# Changing a nanobody against a DUF2829 protein

The target is a DUF2829 domain-containing protein from Lapidilactobacillus.

Target sequence: MLINDQQVISIQIIKIINAKKIKCLTENGHIINLHITSAEKKDPLFWWSLIKIYTAQLWIPIAKQTKTLLATDWLASPEPV

Starting nanobody, numbered sequentially rather than by an antibody scheme: QVQLQESGGGLVQAGGSLRLSCAASGIIIRTNVMAWYRQTPGKQRERIAIINLQGRAFYVDSVKGRFTISRDDAKNTMYLQMNSLIPEDTAVYYCNLIPPFDTSDDDFWGRGTQVTVSS

Folding the sequences together gives this model.
């Protein structure tokens, strides 16, 4: 799937470890770690958003190559995108 | 304290079926992602099936179509139905429960149950 001409994968957050590590389930059933940028690590609103996404059991797109959130992470969905 | 107890393993002939159970105590499975792993001697544990909170199941290719993961929230138990077994399925099978919020990367694991598939 392509968004803004970059490949994306759909993931669902399954585990949040104390502001350090976020485990995700991909649409293909793999477990990966979300890469958290330094700016994201320091941003309390980022962590609050992830907790909301997890609580609602939503799927979000991330950059496939870098495993980072996209500027379009607000496209969260109850089903893989 | 959390405990996971696998059962239902044993010796089975190729082509046969087994159903594994993982009974949980000290934790409610409904709010936790759960998985089955297996391990043969000398190899790392391999996750073969995972089930999310909404009941959607994911499988590795080697078991897809033959194994079915499910859960019964009322009995607080996860299952693995294993059909069309082949000798390559011989392994110790482990139940895994992944708590959603933690201060460490610790999951809960059962002690494992041996499955042996004879030709």
């Amino acid at each position: 799937m392509l968004i803004n001409d970059q490949q994306v994968i759909s993931i669902q957050i399954i585990k949040i470890i104390n502001a350090k590590k976020i485990k995700c389930l991909t649409e293909n059933g793999h477990i990966i770690n979300l890469h958290i940028t330094s700016a994201e690590k320091k941003d309390p609103l980022f962590w609050w958003s992830l907790i909301k996404i997890y609580t609602a059991q939503l799927w979000i797109p991330i950059a496939k190559q870098t495993k980072t959130l996209l500027a379009t992470d607000w496209l969260a969905s109850p089903e893989p995108v | 304290q959390v405990q996971l107890q696998e059962s239902g393993g044993g010796l089975v002939q190729a082509g046969g079926s087994l159903r594994l159970s993982c009974a949980a105590s000290g934790i409610i499975i409904r709010t936790n992602v759960m998985a089955w792993y297996r391990q043969t001697p000398g190899k790392q544990r391999e996750r073969i099936a995972i089930i999310n909170l909404q009941g959607r199941a994911f499988y590795v290719d080697s078991v897809k179509g033959r194994f079915t993961i499910s859960r019964d929230d009322a009995k607080n138990t996860m299952y693995l139905q294993m059909n069309s077994l082949i000798p390559e399925d011989t392994a110790v099978y482990y139940c895994n429960l992944i708590p959603p919020f933690d201060t460490s990367d610790d999951d809960f694991w059962g002690r494992g149950t041996q499955v042996t598939v004879s030709s």

All structures and binding outcomes here are predicted by computation, and none is measured.

## Round 1: F to Y at position 101

Changing F to Y at position 101, in CDR3, gives a poorer predicted binder, so the starting design remains the incumbent. F101 rests against target I16 and Y54. Tyrosine adds only a hydroxyl, which may be awkward beside these largely nonpolar groups, but the variant cannot be placed reliably enough to tell.

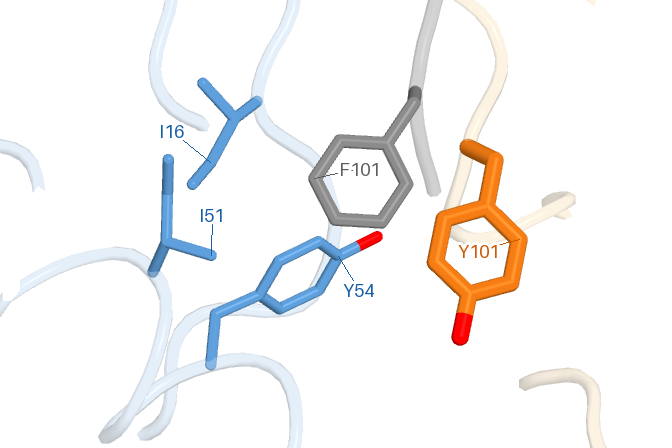
F to Y at position 101 near target I16, I51 and Y54, with the old side chain gray, the new one orange and target residues blue. Only one of the repeated predictions is pictured each time, with dashes for its possible hydrogen bonds; the description keeps to bonds found in a majority of the models.

## Round 2: P to M at position 100, D to S at position 102

Together, these CDR3 changes greatly improve predicted binding, and both enter the incumbent. P100 contacts target Y54 and makes a backbone hydrogen bond with I16, whereas M100 lies against I14 and Y54. D102 has a salt bridge to target K15 and backbone bonds to I16 and N18, while S102 only grazes K15 and I16.

Elsewhere, binder P99 and S104 gain backbone bonds to target K15 as D106 and D107 lose their bonds to it, and F101 leaves target I16. The loop seems to settle differently, perhaps helped by a flexible hydrophobic residue, though this round cannot separate the two changes.

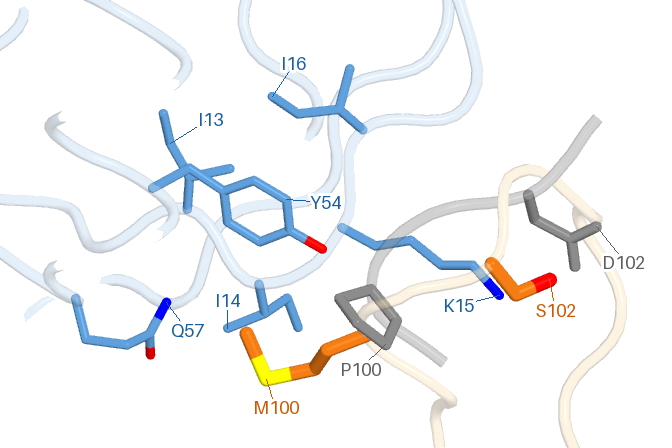
P to M at position 100 and D to S at position 102, with target I14, K15, I16 and Y54.

## Round 3: D to T at position 105

With D to T at position 105 in CDR3, predicted binding is essentially unchanged, and the incumbent stays. D105 contacts target I17 and forms salt bridges with K21 and K23; threonine merely brushes I17. Binder S102 gains a backbone bond to target K15, while framework R47 loses its hydrogen bond to target G29. The salt bridges appear either modest in value or compensated.

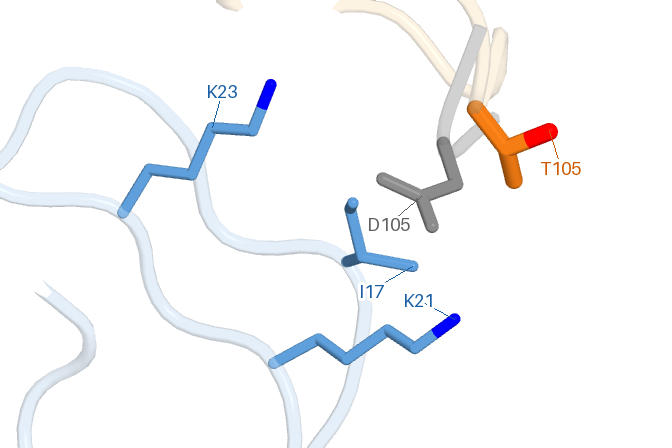
D to T at position 105, beside target I17, K21 and K23.

## Round 4: F to R at position 58, P to W at position 99

This pair makes a far poorer predicted binder and is dropped. In the incumbent, CDR2 residue F58 sits against target L25, E27, G29 and W59, and the backbone of P99 in CDR3 bonds to target K15. The variant has no dependable placement. Putting a charge where the ring sat could be responsible, as could crowding CDR3 with tryptophan.

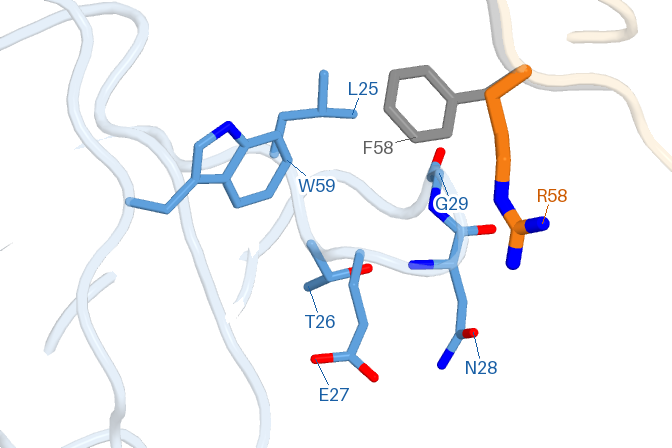
F to R at position 58, overlaid on the incumbent's pose, near target L25, E27, G29 and W59.

## Round 5: D to N at position 106

Changing D to N at position 106 leaves predicted binding about the same, so aspartate stays. Either CDR3 residue has only marginal contact with target K15, which may be why removing the charge matters little. The bond from binder R47 to target G29 again disappears without evident cost.

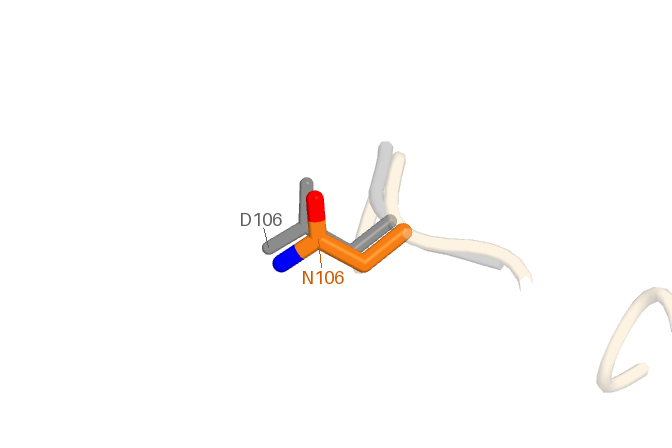
D to N at position 106, with no target residue near enough to draw.

## Round 6: R to I at position 56, T to S at position 103

Predicted binding is reduced by these two changes, and neither is kept. R56 in CDR2 leans on target P80, but isoleucine finds no lasting partner. In CDR3, T103 skims target I16 and I17, and serine only I17. Binder P99 also loses its bond to target K15, and M100 its contact with I14. Arginine's reach may matter, but so may the disturbance in CDR3.

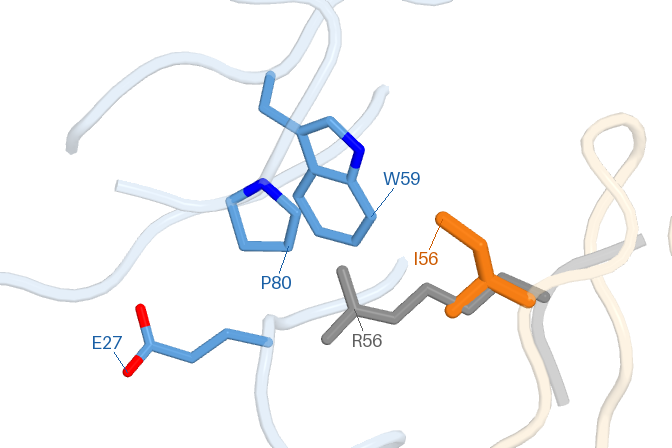
R to I at position 56, with target E27, W59 and P80.

## Round 7: L to V at position 53

L to V at position 53, in CDR2, yields a better predicted binder and becomes part of the incumbent. Both side chains rest on target Q57, and binder R47 loses its bond to target G29. These contacts do not explain the gain; the smaller, beta-branched valine may simply suit the loop.

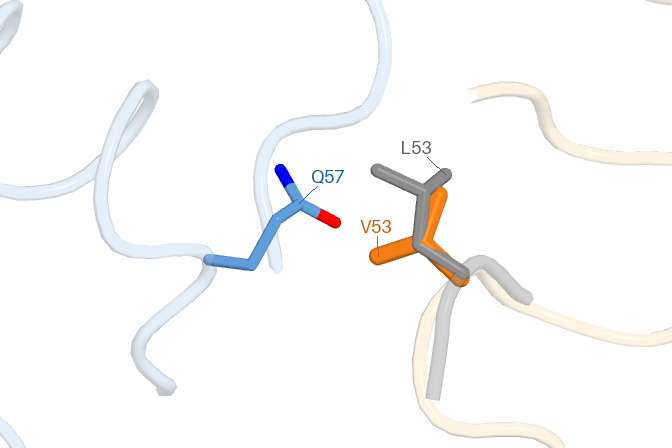
L to V at position 53, next to target Q57.

## Round 8: F to L at position 58, S to R at position 102

The two changes sharply reduce predicted binding, and the incumbent stands. F58 covers target L25, E27, G29 and W59, while S102 hardly meets K15 and I16. No trustworthy complex emerges for the variant. Leucine may be unable to replace a broad, flat ring, or arginine may fit badly beside the positive target K15.

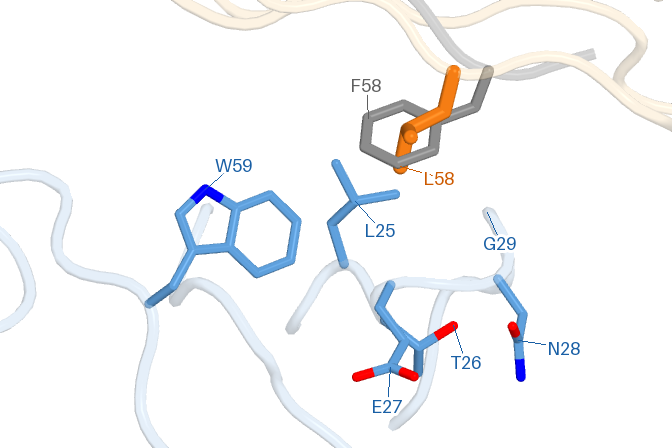
F to L at position 58, among target L25, E27, G29 and W59.

## Round 9: I to L at position 50

Swapping I to L at position 50 in CDR2 makes little difference to predicted binding, and isoleucine is retained. I50 touches target L25 and I31, whereas leucine keeps only L25. An aliphatic side chain of the same size seems adequate despite its different branching.

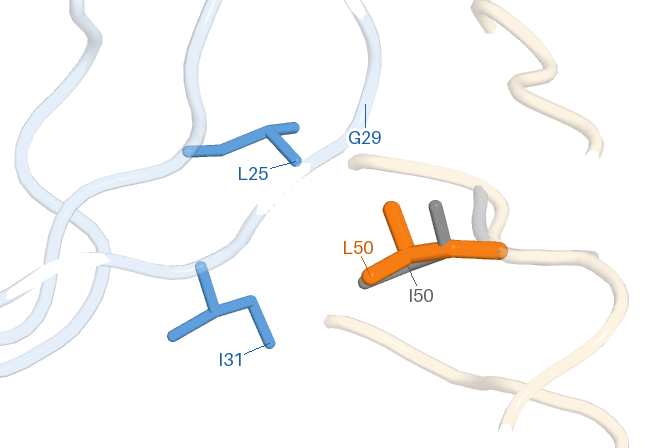
I to L at position 50, near target L25, G29 and I31.

## Round 10: R to D at position 56, D to M at position 107

This variant is a poorer predicted binder and is set aside. Position 56 trades its packing against target P80 for a faint contact with W59. In CDR3, the salt bridge from D107 to target K23 becomes a glancing methionine contact, although S102 gains a backbone bond to target K15. Either loss could matter, and D56 might also be repelled by target E27.

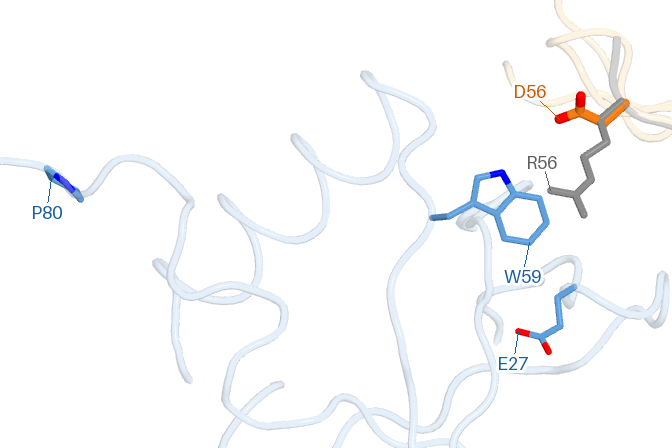
R to D at position 56, with target E27, W59 and P80.

## Round 11: F to N at position 101

After F to N at position 101, predicted binding is about level, and the incumbent stays. F101 now lies against target Y54 and T55, with a backbone hydrogen bond to Y54. Asparagine holds no consistent contact, so these interactions seem to contribute less than their appearance suggests.

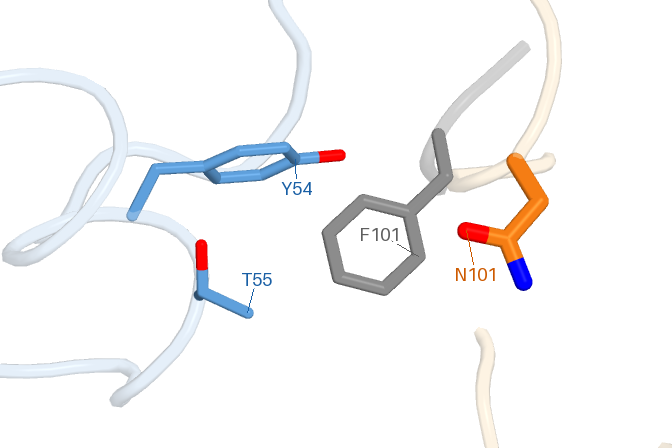
F to N at position 101, beside target Y54 and T55.

## Round 12: V to A at position 33, I to H at position 98

These changes produce a much poorer predicted binder and are discarded. V33 in CDR1 meets target I14, and I98 in CDR3 lies along target K15, on the same strand. The variant's position is uncertain. Shrinking one side chain and making the other polar plausibly removes hydrophobic cover from this strand, but their separate effects are unknown.

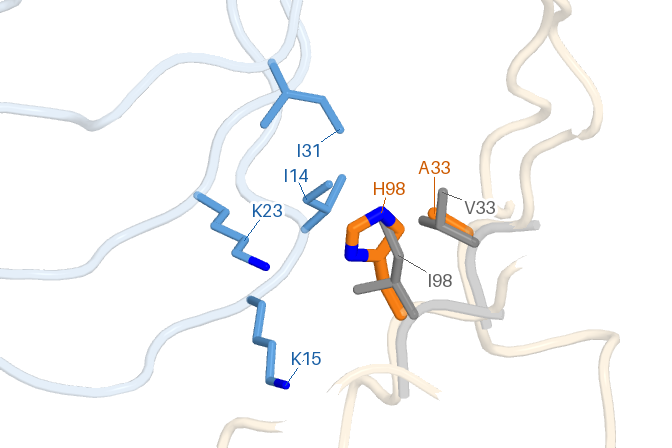
V to A at position 33 and I to H at position 98, with target I14, K15, K23 and I31.

## Round 13: F to L at position 101

F to L at position 101 leaves predicted binding effectively unchanged and is not adopted. Like asparagine, leucine gives up the contacts with target Y54 and T55 and forms no stable replacements. That both polar and aliphatic residues are tolerated suggests the ring is dispensable in this incumbent.

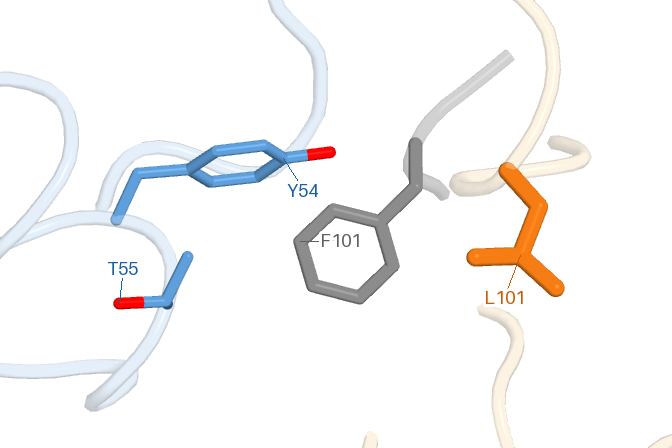
F to L at position 101, beside target Y54 and T55.

## Round 14: M to P at position 100, F to Y at position 101

Predicted binding is greatly reduced with this pair, so the incumbent holds. M100, now nestled against target Y54 and Q57, gives way to a proline with a backbone bond to Y54. Y101 scarcely reaches target Y54, losing the packing and hydrogen bond of F101, while binder D107 regains its salt bridge to target K15. Since position 101 tolerates other replacements, suspicion falls on proline, but tyrosine is also unfavorable in round 1.

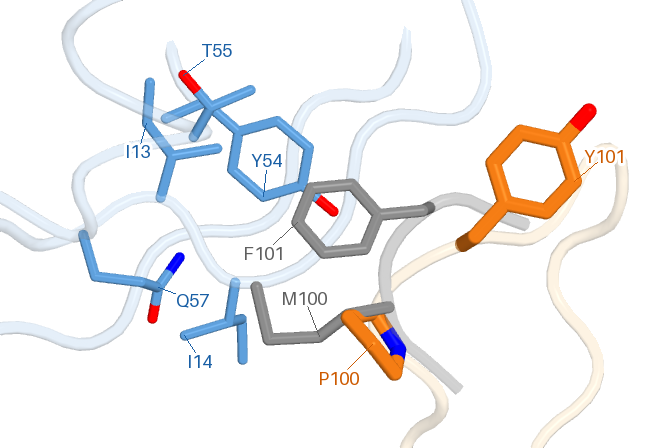
M to P at position 100 and F to Y at position 101, near target I14, Y54, T55 and Q57.

## Round 15: P to E at position 99

Changing P to E at position 99 improves predicted binding, and this variant becomes the incumbent. By now P99 makes only slight contact with target K15, whereas E99 hydrogen-bonds to it through the backbone. Removing proline's constraint may let CDR3 align better. The negative charge could also suit the nearby lysine, though no salt bridge appears.

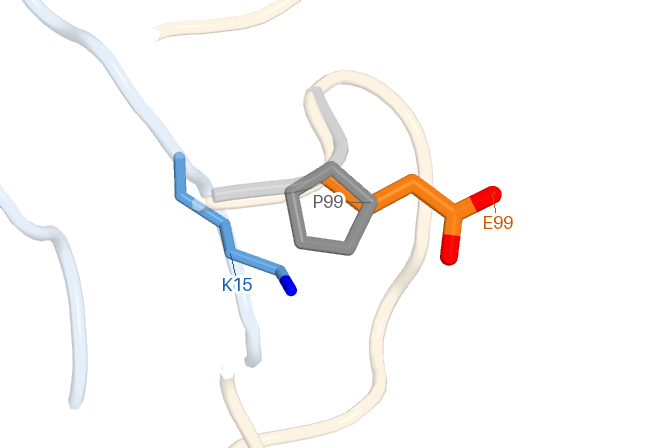
P to E at position 99, next to target K15.

## Round 16: M to P at position 100

On its own, M to P at position 100 gives a far poorer predicted binder, so methionine stays. Proline keeps contact with target Y54 and adds a backbone bond to I16, but loses Q57. Binder E99 loses its bond to target K15, while D105 gains packing against target K21 and D107 a salt bridge to K15.

This round isolates position 100, and the added contacts do not make up for the change. Methionine's reach and freer backbone probably both help, and may also underlie the gain in round 2.

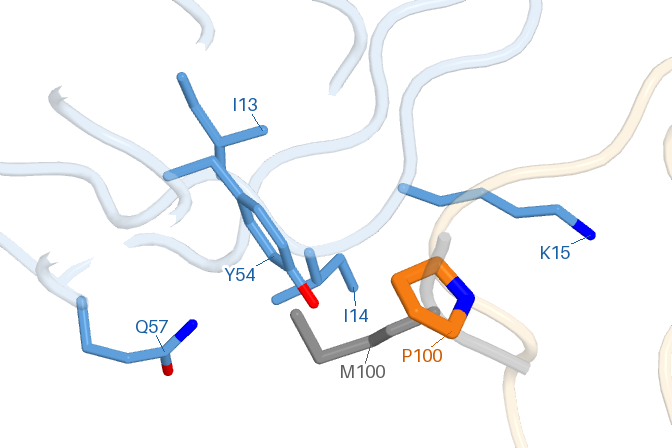
M to P at position 100, with target I14, K15, Y54 and Q57.

## Round 17: S to F at position 102

S to F at position 102 reduces predicted binding severely and is not carried forward. Both residues only brush target K15 and I16, so the ring adds no real packing. Meanwhile, binder Q54 loses its hydrogen bond to the backbone of target Q57, and D105 its salt bridge to target K23. The extra bulk may shift how the nanobody sits.

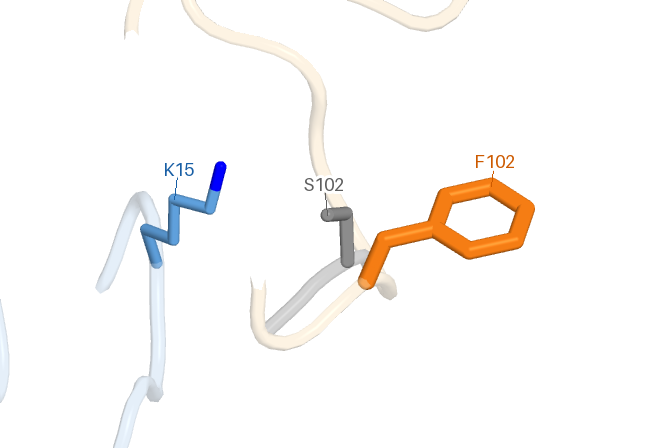
S to F at position 102, beside target K15.

## The design with V53, E99, M100 and S102

The best design comes from round 15 and carries L to V at position 53, P to E at position 99, P to M at position 100 and D to S at position 102. It is a far better predicted binder than the start, with moderate confidence in its modelled interface.

Final sequence: QVQLQESGGGLVQAGGSLRLSCAASGIIIRTNVMAWYRQTPGKQRERIAIINVQGRAFYVDSVKGRFTISRDDAKNTMYLQMNSLIPEDTAVYYCNLIEMFSTSDDDFWGRGTQVTVSS

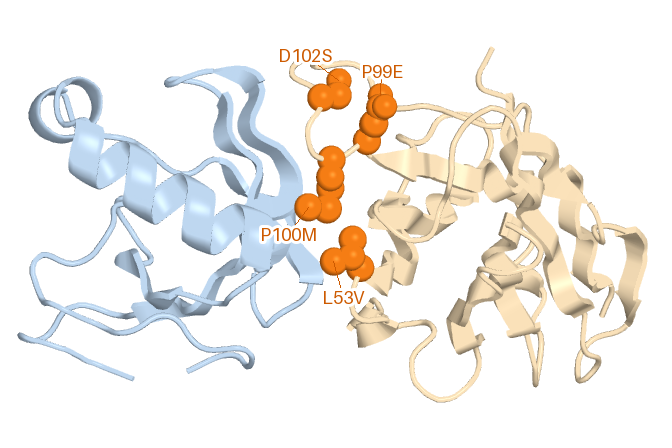
The final complex, with the target pale blue, the binder pale orange and side chains that differ from the start as orange spheres.

## What the predictions favor

The predictions favor hydrophobic cover for the target's strands: binder V33 on I14, I98 along K15, isoleucine or leucine at position 50 on L25, and F58 across L25 and W59. Support for positions 33, 58 and 98 comes only from paired changes, as does that for keeping R56 by target P80 and D107 by target K23.

The clearest preference is methionine over proline at binder position 100, against target Y54 and Q57. Glutamate is favored over proline at 99, valine over leucine at 53, and small serine over phenylalanine at 102. There is room for asparagine or leucine at 101, threonine at 105 and asparagine at 106.

The predictions argue against proline at 99 or 100, bulk at 102 and tyrosine at 101, and, less certainly, against replacing the ring at 58 or weakening the hydrophobic pair at 33 and 98.